User: The target is a pyridoxamine 5'-phosphate oxidase N-terminal domain-containing protein from an Acidimicrobiales bacterium.

Target sequence: MTLADERYVALTTFKKDGTPKPVPVWPVDAGDGRVGFITSSHTWKVKRMLNNANVQLQPSNARGQVKDGTEPVAGTAKVVNGATFEAMNKKVKKKYGYQLKIINFMHGIPGAKTGHANDRAVIITLDNG

Starting minibinder: MNVMDRFLKLLAKYMSKYKNLREFVAGLPSDIKDFFWDLSDLVVEYAEGKLSKKEYSKELKKFEKKLKKFKGNPEGYEFLKKYLKAAKEIQ

Predicted structure:
């Protein structure tokens, strides 16, 4: 099982002073052993990755609590848009389609929030792969 | 009607008293939210065809046992009970 096969991973990005900032993300296969996810360019994690591309990934639950018996994997993040973003967005909607249905039911607003908020893909090349 | 559509139809029926489910869930204690999201993941696995009916039923019984520990929070317990009821009815 790879990190891209996990339902959730904790992504750790770093502030300029080195402070770690972990958040959960929805990983997908980005090809060639890489891991992708989608996000908004307006988030602090994107700003941190543009300043420092070094990241860590670790299997987690939906809240970002890491799984026992796992270790963080270091990687290098590349923030992208355009066709690569569209390809990753399509994979996310396929992999998390039923989770999105539950989330949208709770909001009462089908589907639109993901399309409005997310405008970037992050492609992570892992140090162990 | 697929498994997920049936589940959401049942939720619409059982959760009709909640004006804003997102806000209600966000206000629950973290252990109750963890139960909710863990059970949601189980329903998703079943809807994706990754579990047989027998496997799903076995996992649901574990959630039934865990539910009892939330009786000290009646609003959270009632919500989780309805959510679990819907999850059981899609078998």
């Amino acid at each position: 099982m790879t990190l891209a096969d996990e339902r959730y991973v904790a992504l750790t990005t770093f502030k300029k002073d080195g402070t770690p900032k972990p958040v959960p993300v929805w990983p997908v296969d980005a090809g060639d052993g890489r891991v992708g996810f989608i996000t908004s360019s307006h988030t602090w994690k994107v700003k941190r990755m543009l300043n420092n591309a070094n990241v860590q990934l670790q299997p987690s639950n939906a809240r970002g609590q890491v799984k026992d018996g796992t270790e963080p994997v270091a990687g290098t993040a590349k923030v992208v848009n355009g066709a690569t973003f569209e390809a990753m967005n399509k994979k996310v909607k396929k992999k998390y389609g039923y989770q999105l249905k539950i989330i949208n039911f709770m909001h009462g607003i089908p589907g639109a929030k993901t399309g409005h908020a997310n405008d970037r893909a992050v492609i992570i090349t892992l140090d162990n792969g | 009607m697929n498994v997920m559509d049936r589940f959401l139809k049942l939720l619409a029926k059982y959760m009709s008293k909640y004006k804003n489910l997102r806000e209600f869930v966000a206000g629950l204690p973290s252990d109750i939210k963890d139960f909710f999201w863990d059970l949601s993941d189980l329903v998703v696995e079943y809807a994706e065809g990754k579990l047989s009916k027998k496997e799903y039923s076995k996992e649901l019984k574990k959630f039934e046992k865990k539910l009892k520990k939330f009786k000290g929070n009646p609003e959270g317990y009632e919500f989780l009970k309805k959510y679990l009821k819907a999850a059981k009815e899609i078998q």

Every structure and outcome here is a prediction, and none rests on measurement. What does Ala47→Phe, in the binder's third helix, do?

Advisor: It underperforms the starting design in silico and is dropped. Both side chains rest against the target's Tyr98, but with phenylalanine, binder Asp5 loses its salt bridge to target Lys101, and binder Leu8 leaves target Lys101 and Ile102. Although binder Phe7 picks up Ile102, the large ring may disturb how the first helix sits.

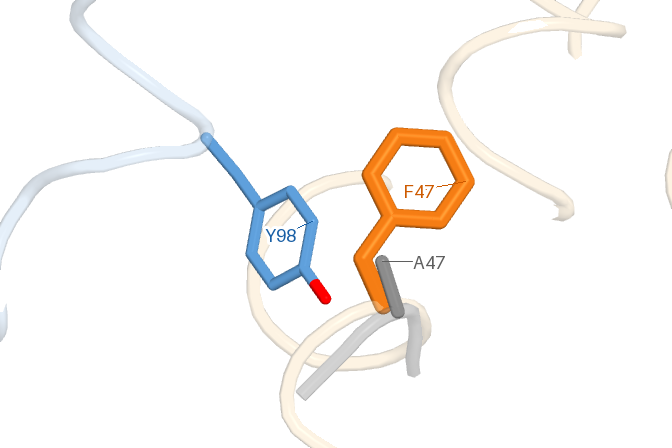
Ala47→Phe beside target Tyr98, with the old side chain gray, the new one orange and the target blue. In every panel, a dashed line is a polar contact in that particular model; the text counts only contacts that most of the models share.

User: What about Asp34→Asn, earlier in that helix?

Advisor: This variant outperforms the start in silico and becomes the running best. The neutral amide stays against the target's Arg63 but gives up the salt bridge, so the contacts do not explain the gain.

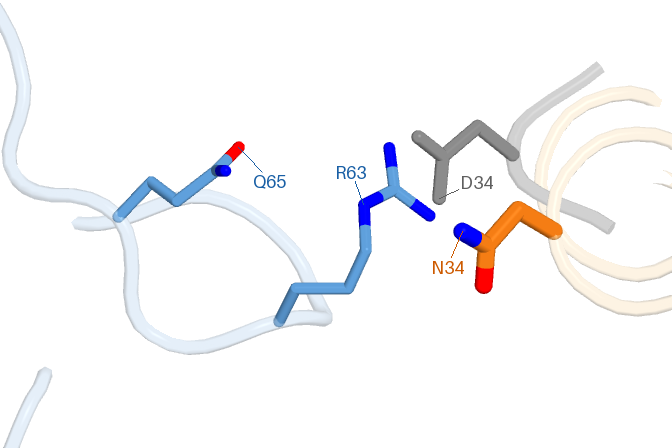
Asp34→Asn with target Arg63 and Gln65.

User: And Glu48→Asp, at the end of the third helix?

Advisor: In silico it underperforms the running best, so Glu48 stays. Aspartate keeps the contact with target Tyr98 but loses the salt bridge to target Arg7. The charge is unchanged, which suggests that side-chain length matters here.

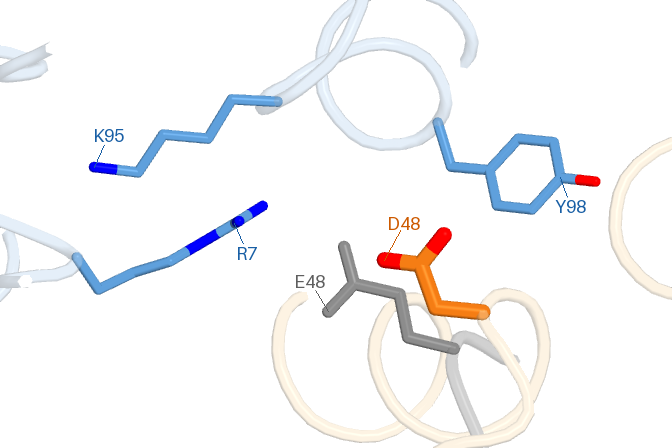
Glu48→Asp with target Arg7, Lys95 and Tyr98.

User: How does Arg22→Lys fare in the second helix?

Advisor: It comes out about level and is not kept. Lysine preserves the backbone hydrogen bond to target Met106, the packing against target His107 and the hydrogen bond to target Thr114. Only a hydrogen bond to His107 goes, apparently at little cost.

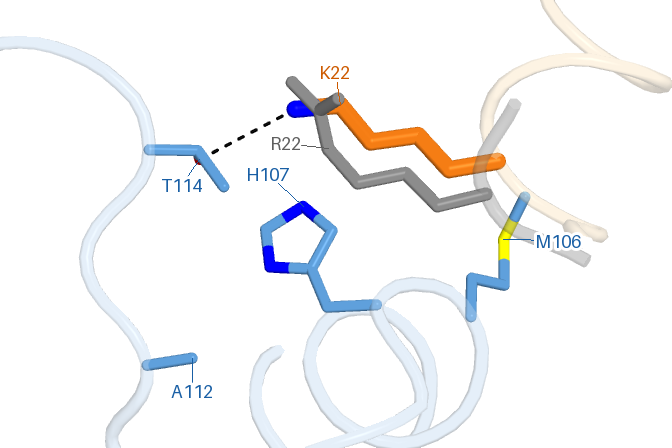
Arg22→Lys with target Met106, His107 and Thr114.

User: What if Glu48→Lys reverses that position's charge?

Advisor: The prediction hardly moves, and glutamate remains. Lysine still lies against target Tyr98 and trades the salt bridge with target Arg7 for a hydrogen bond to the backbone of target Lys95, while contacts around target Arg63 rearrange. Given the aspartate result, length seems to count for more than charge.

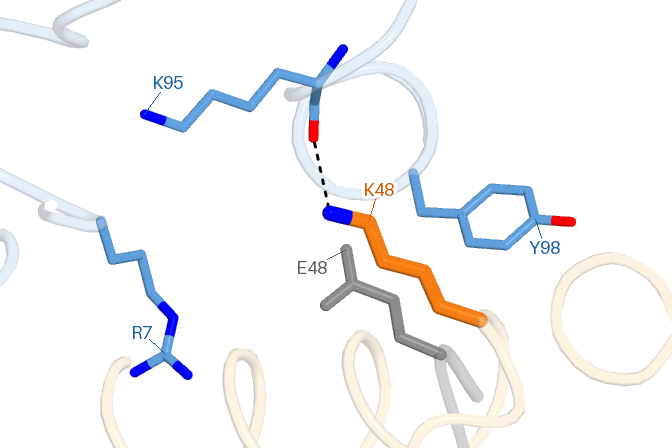
Glu48→Lys with target Arg7, Lys95 and Tyr98.

User: What happens with Glu45→Asp in the third helix plus Glu89→Asp in the fifth?

Advisor: Together they outperform the running best in silico, and both are carried forward. Glu45 has no steady target contact, whereas Asp45 forms a salt bridge with target Arg7. Binder Asp41 also pairs with that arginine as binder Glu48 lets go. Position 89 makes no steady contact either way, so the regrouped acids are the likelier cause, though neither mutation is tested alone.

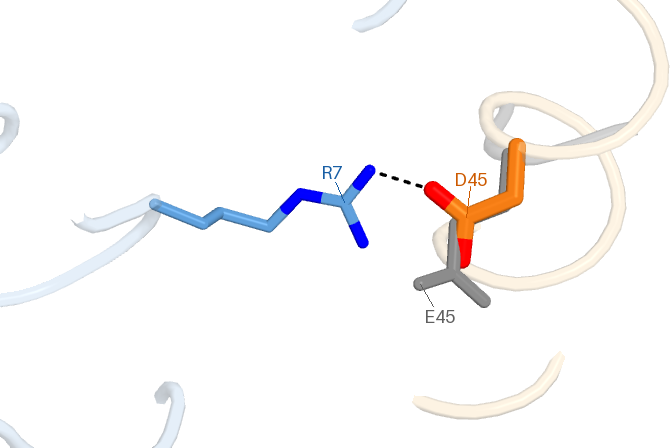
Glu45→Asp with target Arg7.

User: Does Arg22→Lys matter on this new background?

Advisor: It roughly ties with the running best, which keeps arginine. Either residue leans on target His107 and makes a backbone hydrogen bond to target Met106, a bond that needs no particular side chain.

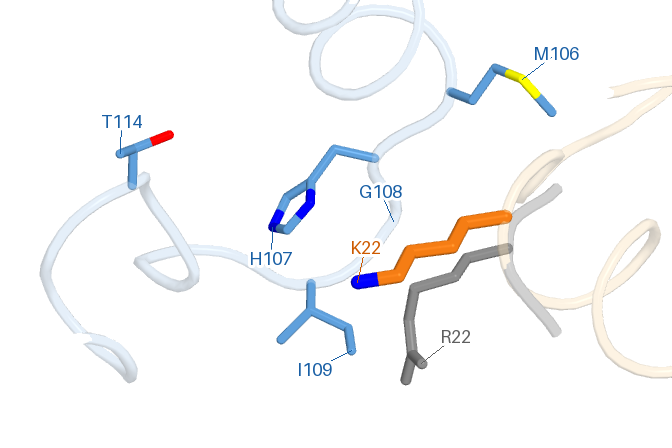
Arg22→Lys with target Met106, His107 and Gly108.

User: What about Phe36→Gln in the third helix?

Advisor: The variant outperforms in silico and takes over as the running best. Phenylalanine sits against target Met106, while glutamine only grazes target Ile102. Elsewhere, binder Trp37 gains a hydrogen bond to target Tyr8, binder Ser40 meets Ile102, and binder Glu48 regains target Arg7, though binder Met4 leaves target Lys101. Removing the ring may let the helix settle more closely.

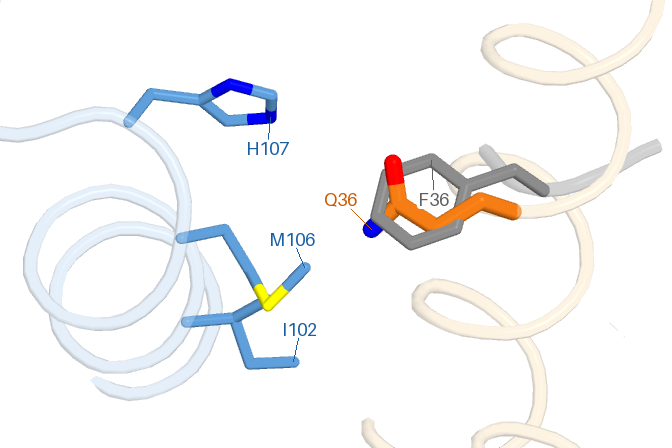
Phe36→Gln with target Ile102, Met106 and His107.

User: And Asp38→Tyr, two residues along?

Advisor: That mutation underperforms in silico and is discarded. Aspartate forms a salt bridge with target Arg63, whereas tyrosine merely lies against it. A new contact between binder Trp37 and target Trp26 apparently cannot make up for the lost charge pair.

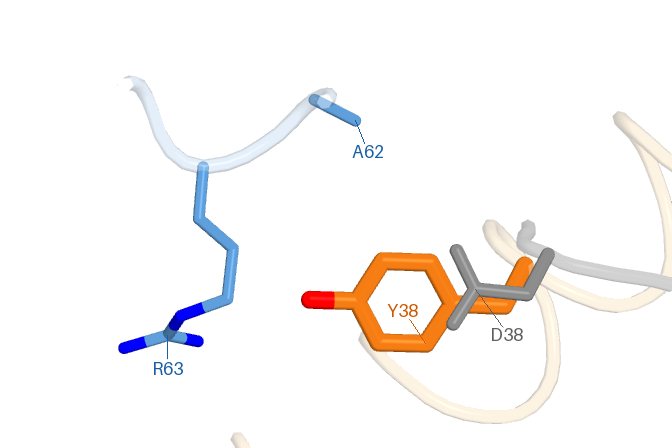
Asp38→Tyr with target Ala62 and Arg63.

User: What does Arg22→Lys do together with the reversal Asn34→Asp?

Advisor: The pair makes no clear difference, and neither is adopted. Position 22 still touches target His107, and position 34 target Arg63. Binder Glu48 loses its salt bridge to target Arg7 without evident penalty.

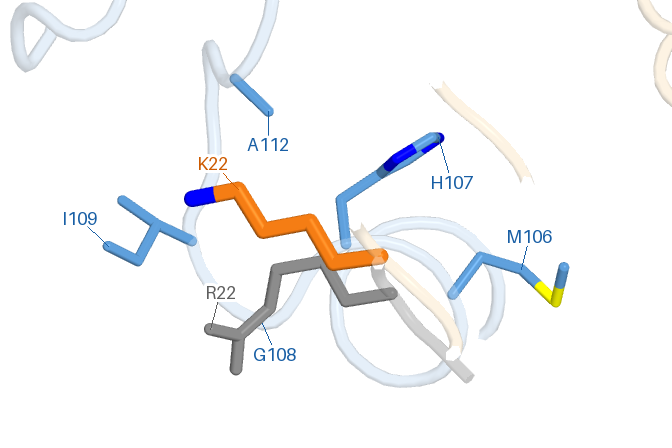
Arg22→Lys with target Met106, His107 and Ile109.

User: How about Ala47→Ile?

Advisor: It performs on a par with the running best, so alanine stays. Isoleucine keeps the contact with target Tyr98. Binder Asp5 and Leu8 lose target Lys101, while binder Arg22 gains a hydrogen bond to the backbone of target Asn104. Phenylalanine causes those losses too, so its greater bulk may be what sets it apart.

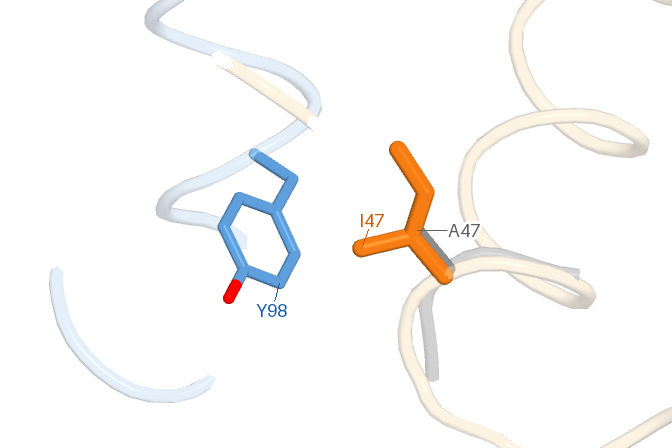
Ala47→Ile with target Tyr98.

User: And Asn34→Asp by itself?

Advisor: The result is essentially unchanged, and Asn34 is retained. Aspartate restores its salt bridge to target Arg63, while binder Glu48 loses the one to target Arg7. Asparagine's earlier advantage seems to depend on the surrounding sequence.

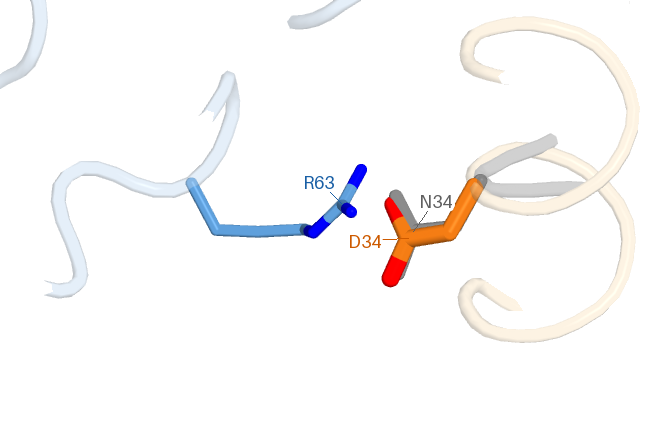
Asn34→Asp with target Arg63.

User: What does the polar mutation Ala47→Asn do?

Advisor: It about matches the running best and is set aside. Asparagine only brushes target Tyr98, but binder Asn2 and Leu8 now reach that ring, and binder Leu11 meets target Met106. These gains may offset first-helix contacts lost at target Lys101 and Ile102.

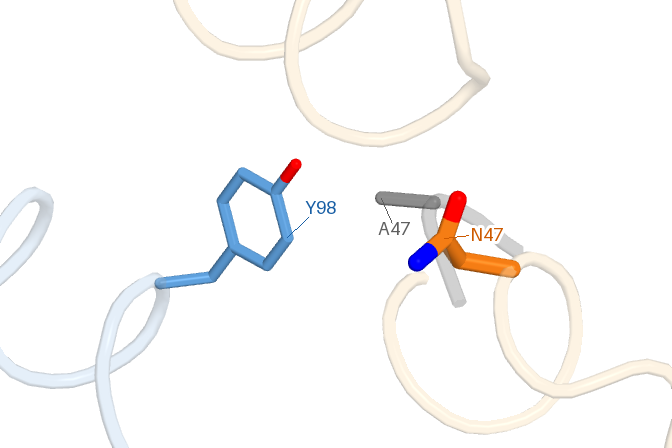
Ala47→Asn with target Tyr98.

User: What about Leu8→Lys in the first helix, along with Asp45→Ser?

Advisor: In silico this is roughly a draw, and neither is kept. Leucine nestles among target Lys101, Ile102 and Phe105, whereas lysine scarcely reaches Lys101. Serine replaces the salt bridge to target Arg7 with a hydrogen bond, and binder Asp5 and Glu48 lose their salt bridges too. New hydrogen bonds, from binder Arg22 to the backbone of target Asn104 and from binder Gln36 to target His107, may compensate, but the two mutations' effects cannot be separated.

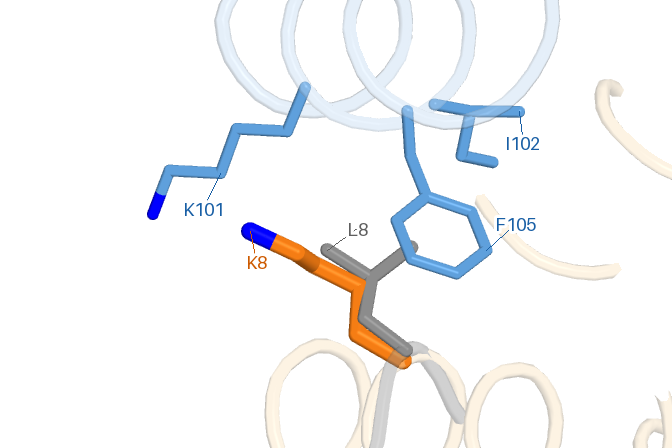
Leu8→Lys with target Lys101, Ile102 and Phe105.

User: And Val25→Thr in the second helix, combined with Asn34→Asp?

Advisor: The variant is about even, so the running best stands. Threonine resembles valine in shape but is more polar, and it largely loses touch with target Met106, which binder Tyr83 also leaves. Binder Glu48 releases target Arg7. Asp34's salt bridge to target Arg63 and a backbone hydrogen bond from binder Arg22 to Met106 may balance this.

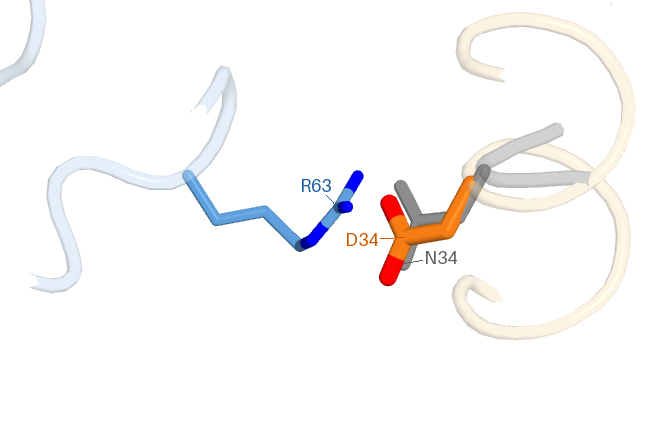
Asn34→Asp beside target Arg63.

User: How does Met4→Ile do in the first helix?

Advisor: It neither outperforms nor underperforms in silico, and methionine stays. Both hydrophobic side chains cover target Tyr98 and Ile102, which probably explains the tolerance. Isoleucine adds a contact with target Lys101, while binder Glu48 loses its pairing with target Arg7.

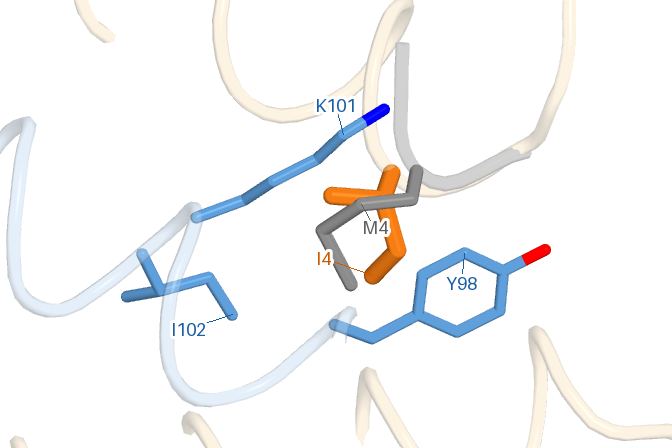
Met4→Ile with target Tyr98, Lys101 and Ile102.

User: What about Arg22→Lys alone on the current running best?

Advisor: The two come out alike, and arginine is kept. Both long, positive side chains rest against target His107, and they appear interchangeable here.

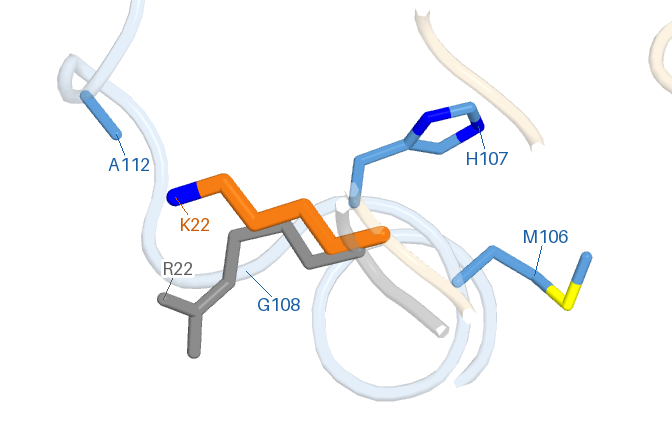
Arg22→Lys with target Met106, His107 and Ala112.

User: Which design is best overall, and what does this target want from a binder?

Advisor: The best carries Asp34→Asn, Phe36→Gln, Glu45→Asp and Glu89→Asp. It outperforms the start in silico by a wide margin, and its interface is predicted with confidence.

Final sequence: MNVMDRFLKLLAKYMSKYKNLREFVAGLPSDIKNFQWDLSDLVVDYAEGKLSKKEYSKELKKFEKKLKKFKGNPEGYEFLKKYLKAAKDIQ

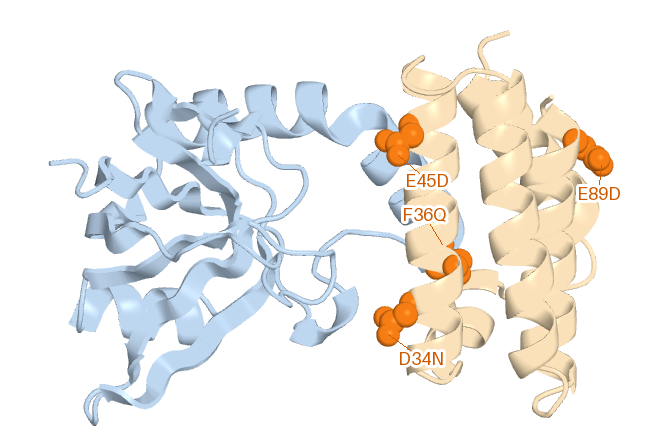
The final complex, with the target pale blue, the binder pale orange and the side chains that differ from the start as orange spheres.

The predictions favor a hydrophobic face against the target helix bearing Tyr98, Ile102, Phe105 and Met106. Binder Met4, Phe7, Leu8, Leu11, Ala12, Leu21, Val25, Val44, Ala47, Phe79 and Tyr83 supply it, with some tolerance for substitution at 4, 8 and 25. Binder Trp37 lies against target Gln99 and Ile103 and hydrogen bonds to target Tyr8.

Around that face, they favor acids opposite the target's positive residues: binder Asp41, Asp45 and Glu48 at target Arg7, and binder Asp38 at target Arg63. The Glu48 bridge appears dispensable, as does the one from binder Asp5 to target Lys101. Binder position 48 suits a long side chain of either charge, 22 accepts arginine or lysine, 34 ultimately accepts asparagine or aspartate, and 36 does better with glutamine than phenylalanine. The predictions argue against phenylalanine at 47, the shorter aspartate at 48, and tyrosine in place of the acid at 38.